# Nanobody variants against a Flavobacterium gamma-glutamylcyclotransferase family protein

Tyr50 is the most distinctive residue of this site: a large aromatic side chain on a target strand, between His49 and Pro51. Around it the target offers several kinds of surface. Leu36, Lys37 and Glu38 lie on a neighboring strand, Asp14, His15 and Asp18 on a helix, and Lys11 close by. The target is a gamma-glutamylcyclotransferase family protein from Flavobacterium, and the sequence shown may be one domain of it.

Target sequence: MEKLFAYASLKNEDHQKDLFGRILEGTPETLVGYILKEIQIEEEFGLVHYPIINETNKTEDTISGMLYEVTKQELNQVDRYEGLHYRRVEVHLQSNQKAWAYSAAI

The binder is a nanobody, numbered sequentially along the chain shown. It reaches the target mainly through its three variable loops, CDR1, CDR2 and CDR3.

Starting binder sequence: QVQLQESGGGLVQPGGSLRLSCAASGSPISRLDFGWYRQPPGKQREWVATIISDGSTIYADSVKGRFAISRDNAKNTVYLQMNDLKPEDTAVYYCNAIEGRRASWGQGTQVTVSS

Co-folded model of the target and the binder:
């Protein structure tokens, strides 16, 4: 099982059903050293701004989210869903747990 | 799927305030992210603000310090408080709801700032 930190749409249960065929059980967590930003993506229905996180390495910068356990296959499905605009990075949570998160490709 | 209805637009003098509402139906909003956008006359639609499900917010530079996006999950409604309004804030304002890579849009509400 892999650990996934979700801060935006991946927390949505209907979205989880669409992606994984199941609802994930998670626990609240905090990511340190990141700030919330937006990214602009052209969609079928027009331009949409989505949440994204950027690393600052500042201890005062935190993101609230949920920690989920997912399979490697499920993690690969998230990689394909997030596409070229996001990259998967390993992060250290405030609890000292390691997890995957999706952040700016740069 | 969620359906959205904006309201609260109108005519206001420069320096005035308005609060826009985005009422959602069809799904609870507690796990959805929302945005406000605006389309000025003769211009492309532009992003204004985003609120994610945990209440965190992001603003376009042009509205920082003047506008505040908020949510009330019990009322299934998202708000845009607009203060210190300027003529360049004149636009049709739209909300959207983000559910994965699927966005639902409201019909828009007109805001006109003029003396």
């Amino acid at each position: 099982m892999e650990k996934l930190f979700a801060y935006a749409s991946l927390k949505n249960e209907d979205h989880q059903k669409d992606l994984f065929g199941r609802i994930l059980e998670g626990t609240p967590e905090t990511l340190v050293g990141y700030i919330l930003k937006e990214i602009q993506i052209e969609e079928e229905f027009g331009l949409v701004h989505y949440p994204i996180i950027n690393e600052t390495n500042k201890t005062e910068d935190t993101i609230s989210g949920m920690l989920y356990e997912v399979t490697k296959q499920e993690l690969n499905q998230v990689d394909r869903y997030e596409g070229l605009h996001y990259r998967r990075v390993e992060v250290h949570l405030q609890s000292n747990q390691k997890a995957w998160a999706y952040s700016a490709a740069i | 799927q969620v359906q959205l209805q904006e309201s609260g637009g109108g005519l206001v003098q420069p320096g005035g305030s308005l609060r826009l509402s985005c009422a959602a139906s069809g799904s609870p909003i507690s796990r959805l992210d929302f945005g406000w956008y605006r389309q000025p006359p003769g211009k492309q639609r532009e992003w204004v603000a985003t609120i994610i499900s945990d209440g965190s917010t992001i603003y376009a530079d042009s509205v920082k310090g003047r506008f505040a996006i908020s949510r009330d999950n019990a009322k299934n409604t998202v708000y845009l408080q607009m203060n210190d309004l300027k003529p360049e804030d004149t636009a049709v304002y739209y909300c959207n709801a983000i559910e994965g890579r699927r966005a639902s849009w409201g019909q828009g509400t007109q805001v006109t700032v003029s003396s």

All structures and outcomes here are computed, not measured, so experiments could show different effects on binding. Each variant carries two substitutions made together in the running best, so an outcome belongs to the pair.

## Threonine 50 to glutamate, isoleucine 58 to valine

Both positions are in CDR2. In the starting design, Thr50 only grazes the target's His49, while Ile58 lies against the target's Leu36, Lys37 and Glu38. The variant is predicted to bind more weakly, and the starting design remains the running best. The model does not settle on a reliable pose, so there are no new contacts to read. One possible factor is that valine, being smaller than isoleucine, covers less of the strand.

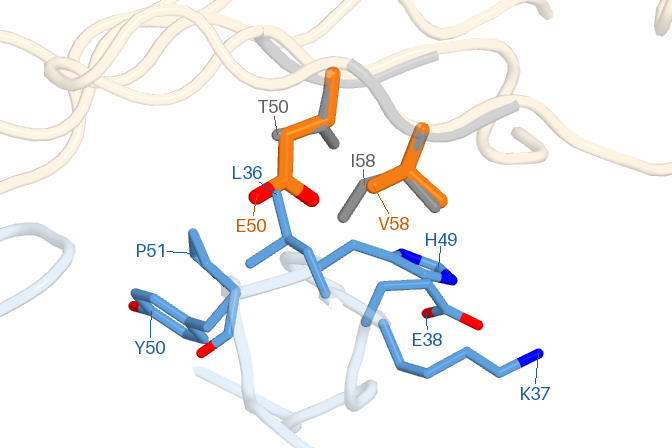
Isoleucine 58 to valine and threonine 50 to glutamate, old side chains gray and new ones orange, laid onto the earlier design's pose near the target's Leu36, Lys37, Glu38, His49, Tyr50 and Pro51 in blue. Throughout, dashed lines are the polar contacts of just the one model drawn; the description keeps to bonds found in a majority of the models.

## Serine 56 to aspartate, isoleucine 98 to leucine

Ser56, in CDR2, makes slight contact with the target's Leu36. Ile98, in CDR3, sits against the target's Val48 and Tyr50. This pair is predicted to improve binding, and both substitutions are carried forward. Asp56 still makes only light contact, now with the target's Leu36 and Ser64, and Leu98 keeps Tyr50 but not Val48. Elsewhere, the binder's Asp33 gains packing on Ala8 and its Tyr37 on His49, while the side chain of Arg101 loses a hydrogen bond to the backbone of Tyr81. These mixed changes do not single out a cause.

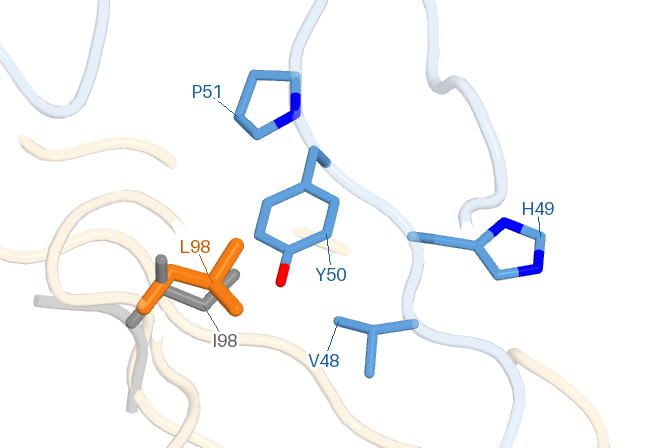
Isoleucine 98 to leucine, with the target's Val48, His49, Tyr50 and Pro51.

## Isoleucine 58 to leucine, glutamate 99 to arginine

Ile58 again covers the target's Leu36, Lys37 and Glu38. Glu99, in CDR3, has no steady contact in the running best, though in the starting design it lies near Asp14, which carries the same charge. With both substitutions the binder is predicted to bind more tightly, and the pair joins the running best. Leu58 keeps all three contacts. Arg99 packs against the target's Asp14 and His15 and forms a salt bridge with Asp18. Reversing the charge beside an acidic patch is a likely contributor, although the pair does not isolate it.

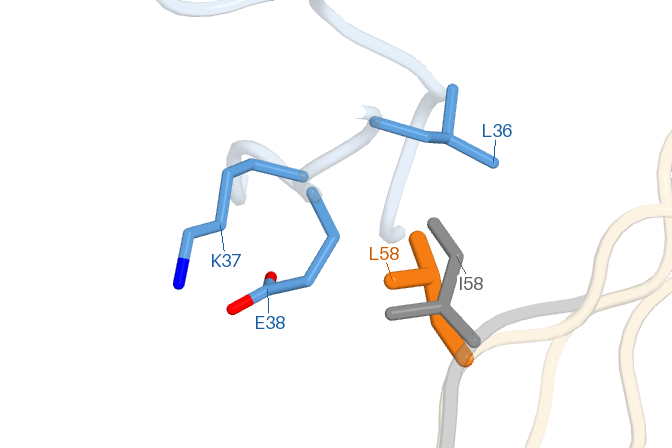
Isoleucine 58 to leucine, with the target's Leu36, Lys37 and Glu38.

## Serine 53 to valine, leucine 58 to isoleucine

Ser53, in CDR2, hydrogen-bonds to the target's Lys11, and Leu58 covers Leu36, Lys37 and Glu38. The variant is predicted to impair binding strongly, so neither substitution is kept. Ile58 retains its three contacts. Val53 still packs on Lys11 but cannot form a side-chain hydrogen bond, which may be part of the cost. The binder's Asp54 picks up a salt bridge with Lys11, while Arg31 loses its packing there and Asp33 loses Ala8.

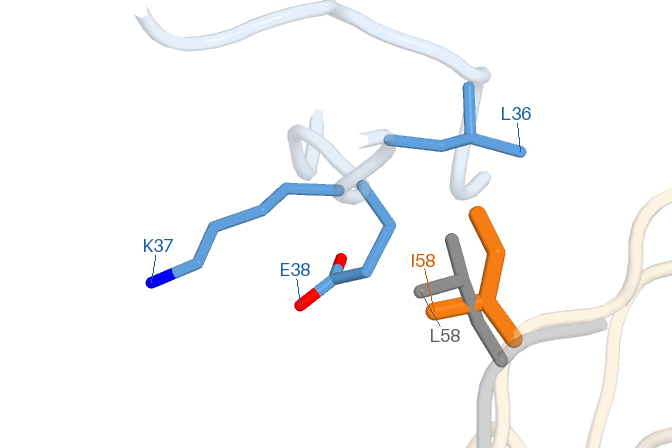
Leucine 58 to isoleucine, with the target's Leu36, Lys37 and Glu38.

## Arginine 31 to tyrosine, arginine 101 to alanine

Arg31, in CDR1, packs on the target's Lys11 and forms a salt bridge with Glu13. Arg101, in CDR3, packs on Ile41, Tyr50 and Tyr81, pairs with Glu43, and hydrogen-bonds to Tyr81 through its own backbone. Exchanging both is predicted to impair binding, and the running best stands. Tyr31 packs on Lys11 and Asn12. Ala101 keeps only the backbone bond, as its small, uncharged side chain cannot replace arginine's other contacts, a plausible reason for the loss.

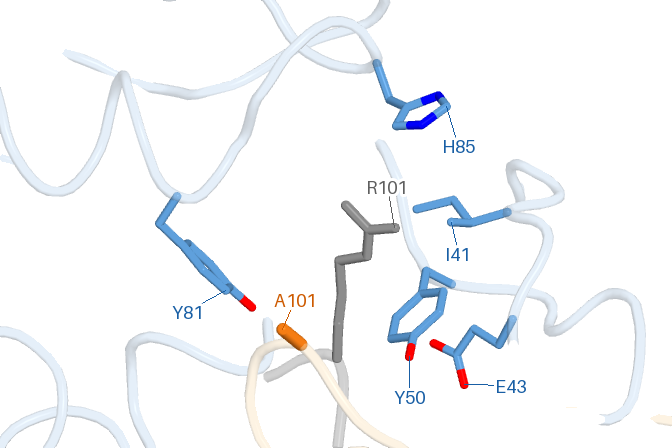
Arginine 101 to alanine, with the target's Ile41, Glu43, Tyr50, Tyr81 and His85.

## Aspartate 54 to phenylalanine, arginine 102 to glutamine

Asp54, in CDR2, packs on the target's Ser64, and Arg102, in CDR3, lightly touches Asp18. The pair is predicted to bind much more weakly and is dropped. Phe54 actually touches more of the target, reaching Lys11, Ser64, Gly65 and Met66, while Gln102 has no steady contact. The contacts do not explain so large a drop; they do show that more contact need not mean tighter predicted binding.

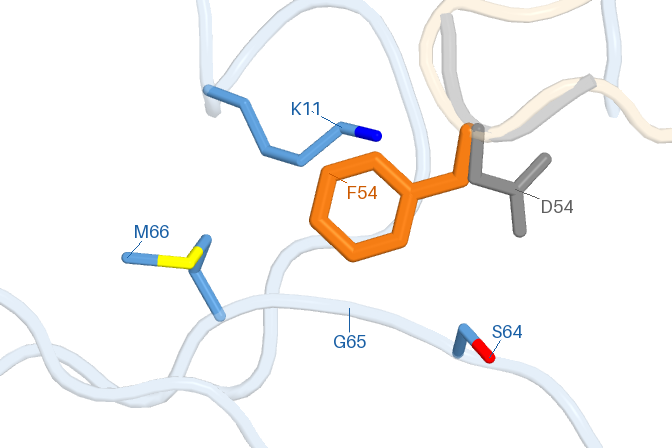
Aspartate 54 to phenylalanine, with the target's Lys11, Ser64, Gly65 and Met66.

## Arginine 31 to threonine, aspartate 54 to leucine

Here Arg31, with its Lys11 packing and Glu13 salt bridge, changes together with Asp54, which packs on the target's Ser64. The result is predicted to bind more weakly, leaving the running best unchanged. Thr31 packs on Lys11 and Asn12 and hydrogen-bonds to Asn12; Leu54 packs on Ser64 and Gly65. The salt bridge to Glu13 is gone, but new contacts appear, and the balance does not make the cause clear.

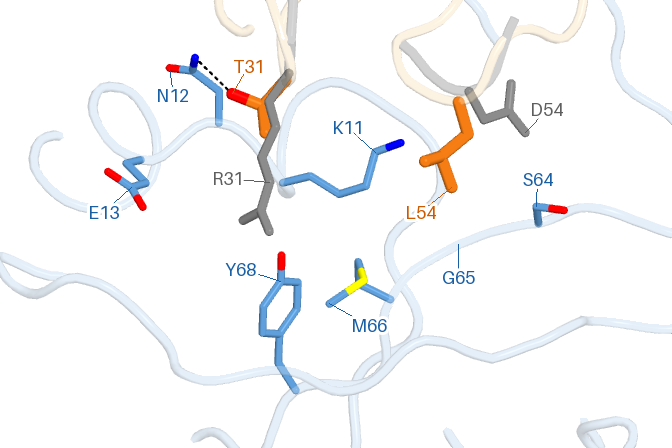
Arginine 31 to threonine and aspartate 54 to leucine, with the target's Lys11, Asn12, Glu13, Ser64, Gly65, Met66 and Tyr68.

## Aspartate 54 to arginine, aspartate 56 to serine

Asp54 packs on the target's Ser64, and Asp56 brushes Leu36. Binding is predicted to be impaired severely, and both aspartates stay. No reliable pose emerges, so the new contacts are unknown. Arginine at 54 may bring a positive charge too near the target's Lys11, which would repel it.

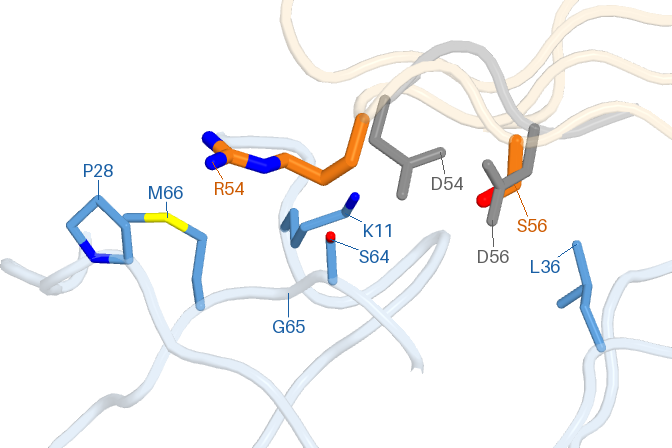
Aspartate 54 to arginine and aspartate 56 to serine, with the target's Lys11, Pro28, Leu36, Ser64, Gly65 and Met66.

## Arginine 31 to tyrosine, arginine 99 to tyrosine

Arg31 contacts the target's Lys11 and Glu13, while Arg99 packs on Asp14 and His15 and pairs with Asp18. The double substitution is predicted to impair binding, so both arginines remain. Tyr31 packs on Lys11 and Asn12, but Tyr99 only skims Ser9, Asn12 and Tyr81. Tyrosine is neutral here and cannot replace the salt bridge to Asp18, a likely part of the loss. The binder's Gly100 gains a backbone hydrogen bond to Ser9, and Arg101 loses its salt bridge with Glu43.

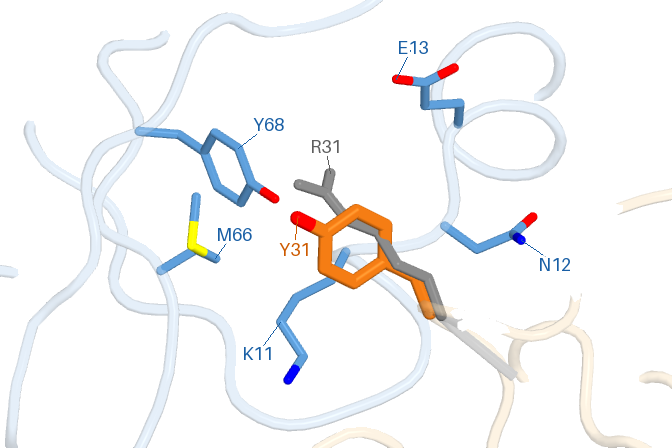
Arginine 31 to tyrosine, with the target's Lys11, Asn12, Glu13, Met66 and Tyr68.

## Isoleucine 52 to methionine, asparagine 96 to tryptophan

Ile52, in CDR2, packs on the target's Leu36 and Pro51; Asn96, in CDR3, has a glancing contact with Val48. This variant is predicted to bind far more weakly and goes no further. Its pose is too uncertain to interpret. Tryptophan is much larger than asparagine, so crowding is possible, but nothing here confirms it.

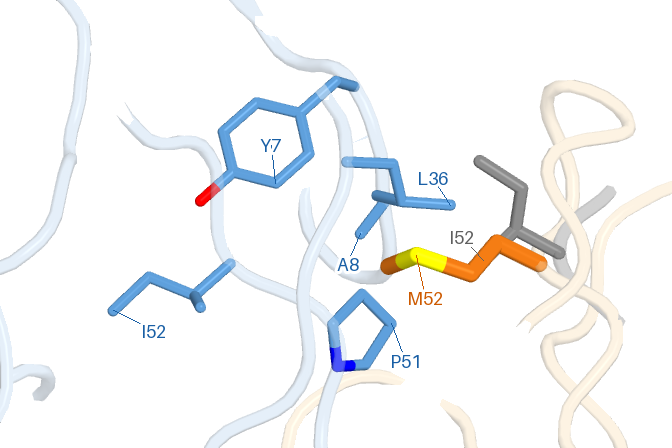
Isoleucine 52 to methionine, laid onto the earlier design's pose, with the target's Tyr7, Ala8, Leu36, Pro51 and Ile52.

## Aspartate 54 to asparagine, alanine 103 to valine

Asp54 packs on the target's Ser64, and Ala103, in CDR3, has no steady contact. Together the substitutions are predicted to improve binding, and both enter the running best. The side chain of Asn54 hydrogen-bonds to the backbone of Ser64 and keeps its packing there, while Val103 packs on Val48. The binder's Arg99 also gains Asn12 and a second salt bridge, to Asp14, as Arg31 loses its own with Glu13. Added nonpolar contact at 103 may help, but the two effects cannot be separated.

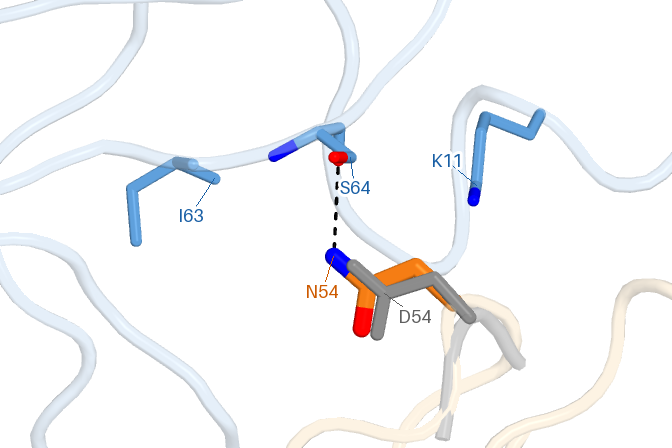
Aspartate 54 to asparagine, with the target's Lys11, Ile63 and Ser64.

## Threonine 50 to phenylalanine, arginine 101 to methionine

Thr50 barely meets the target's His49, whereas Arg101 contacts Ile41, Tyr50 and Tyr81 and pairs with Glu43. The variant is predicted to bind more weakly, and the running best is retained. Phe50 packs on Leu36, Glu38, Tyr50 and Pro51, yet Met101 reaches only Tyr81. Methionine has no charge to offer Glu43, which may outweigh the contact gained at 50. The binder's Leu58 also loses Leu36, and Arg99 loses His15.

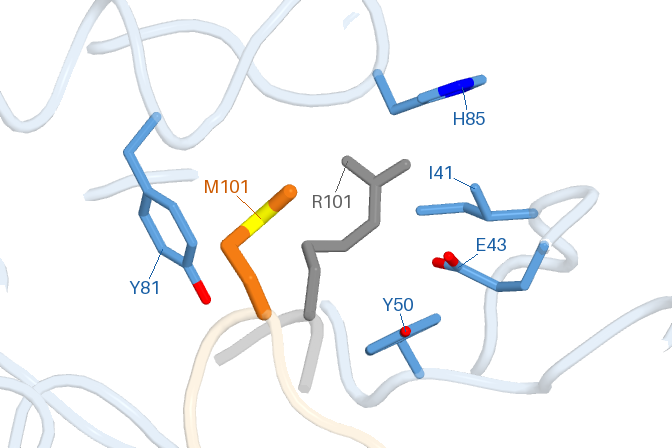
Arginine 101 to methionine, with the target's Ile41, Glu43, Tyr50, Tyr81 and His85.

## Leucine 98 to valine, arginine 101 to histidine

Leu98 packs on the target's Tyr50, close to where Arg101 makes its broad set of contacts. A large loss of binding is predicted, and neither substitution is kept. Val98 still meets Tyr50. His101 hydrogen-bonds to Glu43 and keeps Tyr81, but no longer packs on Ile41 or Tyr50. Both new side chains are smaller, so reduced coverage is a reasonable inference. The binder's Arg31 regains its Glu13 salt bridge, while the side chain of Asp33 loses a hydrogen bond to the backbone of Ser9.

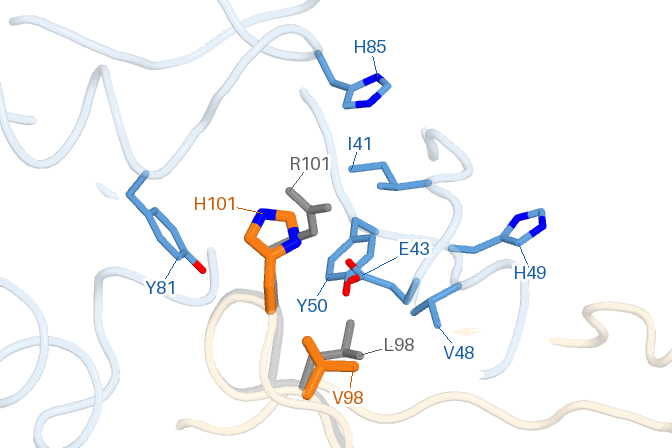
Arginine 101 to histidine and leucine 98 to valine, with the target's Ile41, Glu43, Val48, His49, Tyr50, Tyr81 and His85.

## Leucine 98 to phenylalanine, arginine 99 to lysine

Leu98 sits on the target's Tyr50; Arg99 packs on Asn12, Asp14 and His15 and pairs with both Asp14 and Asp18. The variant is predicted to impair binding greatly and is set aside. With no dependable pose, the contacts cannot explain it. Lysine keeps the positive charge, so loss of charge is not the reason; the bulk of phenylalanine is one possibility.

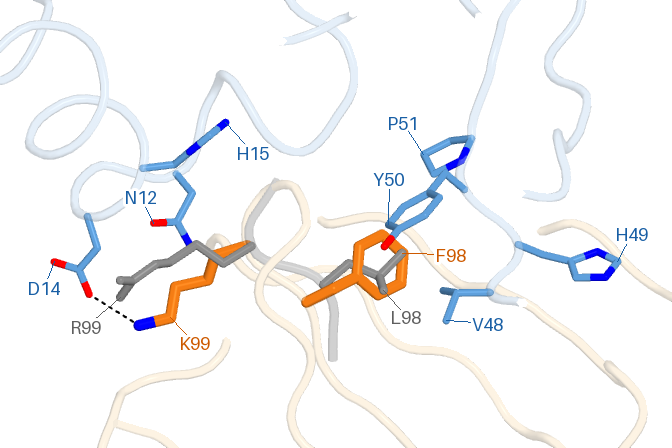
Arginine 99 to lysine and leucine 98 to phenylalanine, with the target's Asn12, Asp14, His15, Val48, His49, Tyr50 and Pro51.

## Leucine 58 to methionine, arginine 99 to glutamine

Leu58 covers the target's Leu36, Lys37 and Glu38, and Arg99 holds the acidic patch. Weaker binding is predicted, so the running best does not change. Met58 preserves all three contacts, but Gln99 touches Asn12, Asp14, His15 and Tyr81 only lightly. Being neutral, glutamine cannot form the salt bridges, which probably contributes. The binder's Arg31 regains a salt bridge with Glu13.

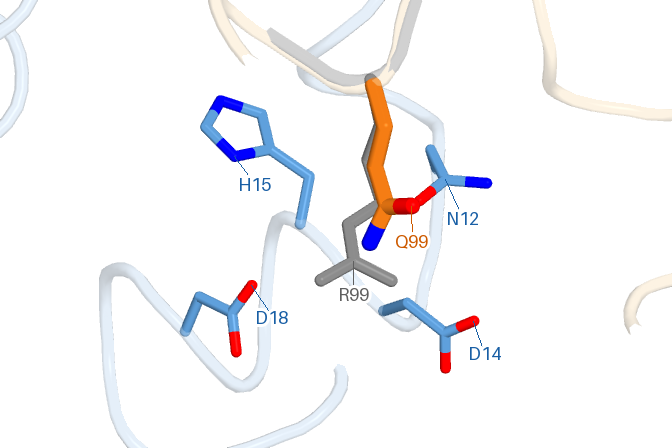
Arginine 99 to glutamine, with the target's Asn12, Asp14, His15 and Asp18.

## Arginine 99 to glutamate, valine 103 to alanine

Arg99 pairs with the target's Asp14 and Asp18, and Val103 packs on Val48. The variant is predicted to bind much more weakly, and both residues are retained. Glu99 lies near Asp14, where like charges should repel, and Ala103 makes only faint contact with Val48 and Tyr50. The binder's Arg101 also loses its salt bridge with Glu43.

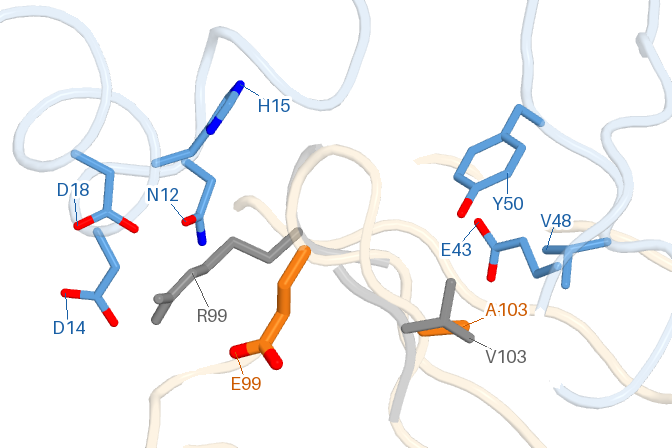
Arginine 99 to glutamate and valine 103 to alanine, with the target's Asn12, Asp14, His15, Asp18, Glu43, Val48 and Tyr50.

## Leucine 98 to isoleucine, glycine 100 to aspartate

Leu98 packs on the target's Tyr50, and Gly100, in CDR3, lightly touches Ser9, His15, Tyr50 and Tyr81. The pair is predicted to impair binding markedly and is not adopted. Ile98 keeps Tyr50. Asp100 packs on His15 and Tyr81 but comes close to Asp18, and repulsion between the two negative charges is a likely factor.

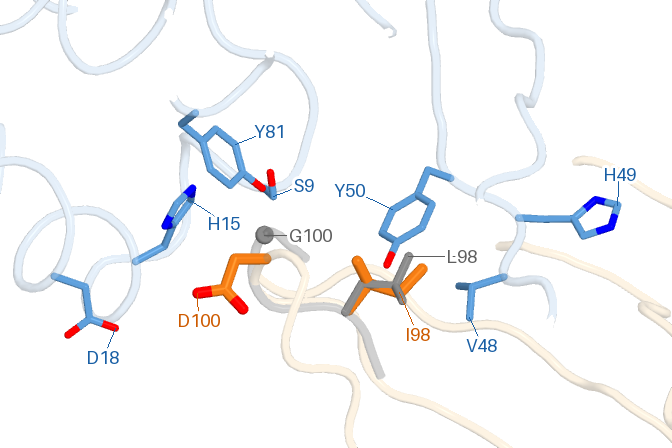
Glycine 100 to aspartate and leucine 98 to isoleucine, with the target's Ser9, His15, Asp18, Val48, His49, Tyr50 and Tyr81.

## Serine 53 to valine, arginine 99 to methionine

Ser53 hydrogen-bonds to the target's Lys11, and Arg99 pairs with Asp14 and Asp18. Predicted binding is far weaker, and neither change is accepted. Val53 packs on Ala8 and Lys11, and Met99 on Asn12 and Asp14. Both new side chains are nonpolar, so the lost polar and charged contacts plausibly matter more than the packing that remains. The binder's Arg31 also loses its contacts with Lys11.

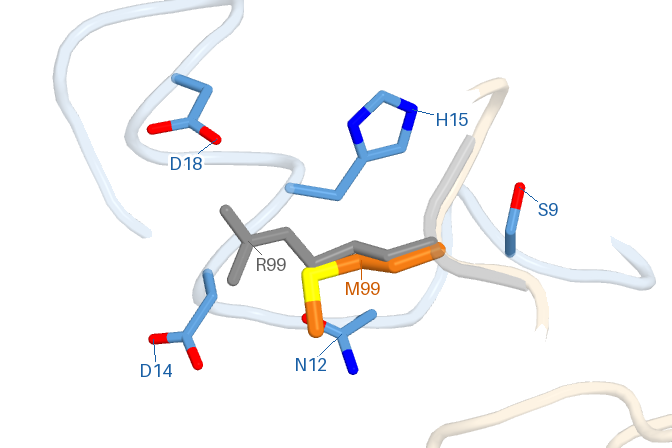
Arginine 99 to methionine, with the target's Ser9, Asn12, Asp14, His15 and Asp18.

## The overall best design

The best design carries serine 56 to aspartate, isoleucine 98 to leucine, isoleucine 58 to leucine, glutamate 99 to arginine, aspartate 54 to asparagine and alanine 103 to valine. It is predicted to bind far more tightly than the starting design, with a confidently modelled interface.

Final binder sequence: QVQLQESGGGLVQPGGSLRLSCAASGSPISRLDFGWYRQPPGKQREWVATIISNGDTLYADSVKGRFAISRDNAKNTVYLQMNDLKPEDTAVYYCNALRGRRVSWGQGTQVTVSS

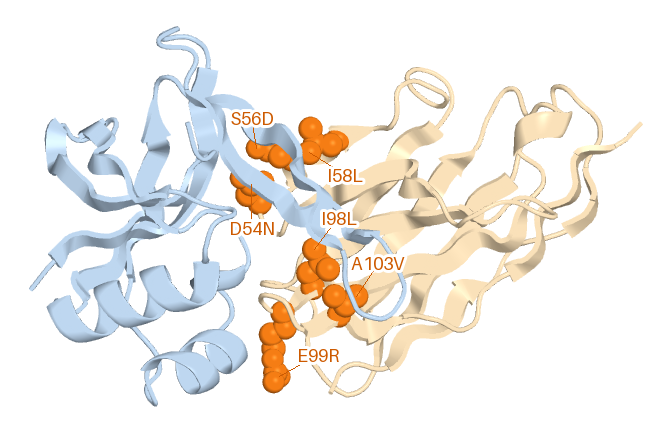
The whole final complex, target pale blue and binder pale orange, with the side chains that differ from the start as orange spheres.

## What this target wants from a binder

The predictions favor arginine at binder position 99, facing the target's Asp14 and Asp18. Every replacement tried there ranks lower, including lysine, though always alongside a second substitution. Negative charge near this patch, at 99 or 100, is best avoided.

Arginine is also favored at 101, where it joins packing on Ile41, Tyr50 and Tyr81 to a salt bridge with Glu43; alanine, methionine and histidine each give up part of that. Arginine at 31 fares better than tyrosine or threonine, but its salt bridge to Glu13 seems dispensable, since the best design lacks it.

Nonpolar side chains suit 52, 58, 98 and 103, which cover Leu36, Pro51, Tyr50 and Val48. Leucine is the favored choice at 58 and 98, even though close relatives keep much the same contacts, so contact alone does not explain the preference. Small polar residues suit 53 and 54, near Lys11 and Ser64: serine at 53, and asparagine at 54 rather than phenylalanine, leucine or arginine. Because substitutions were always paired, each of these preferences is a working hypothesis to test one residue at a time.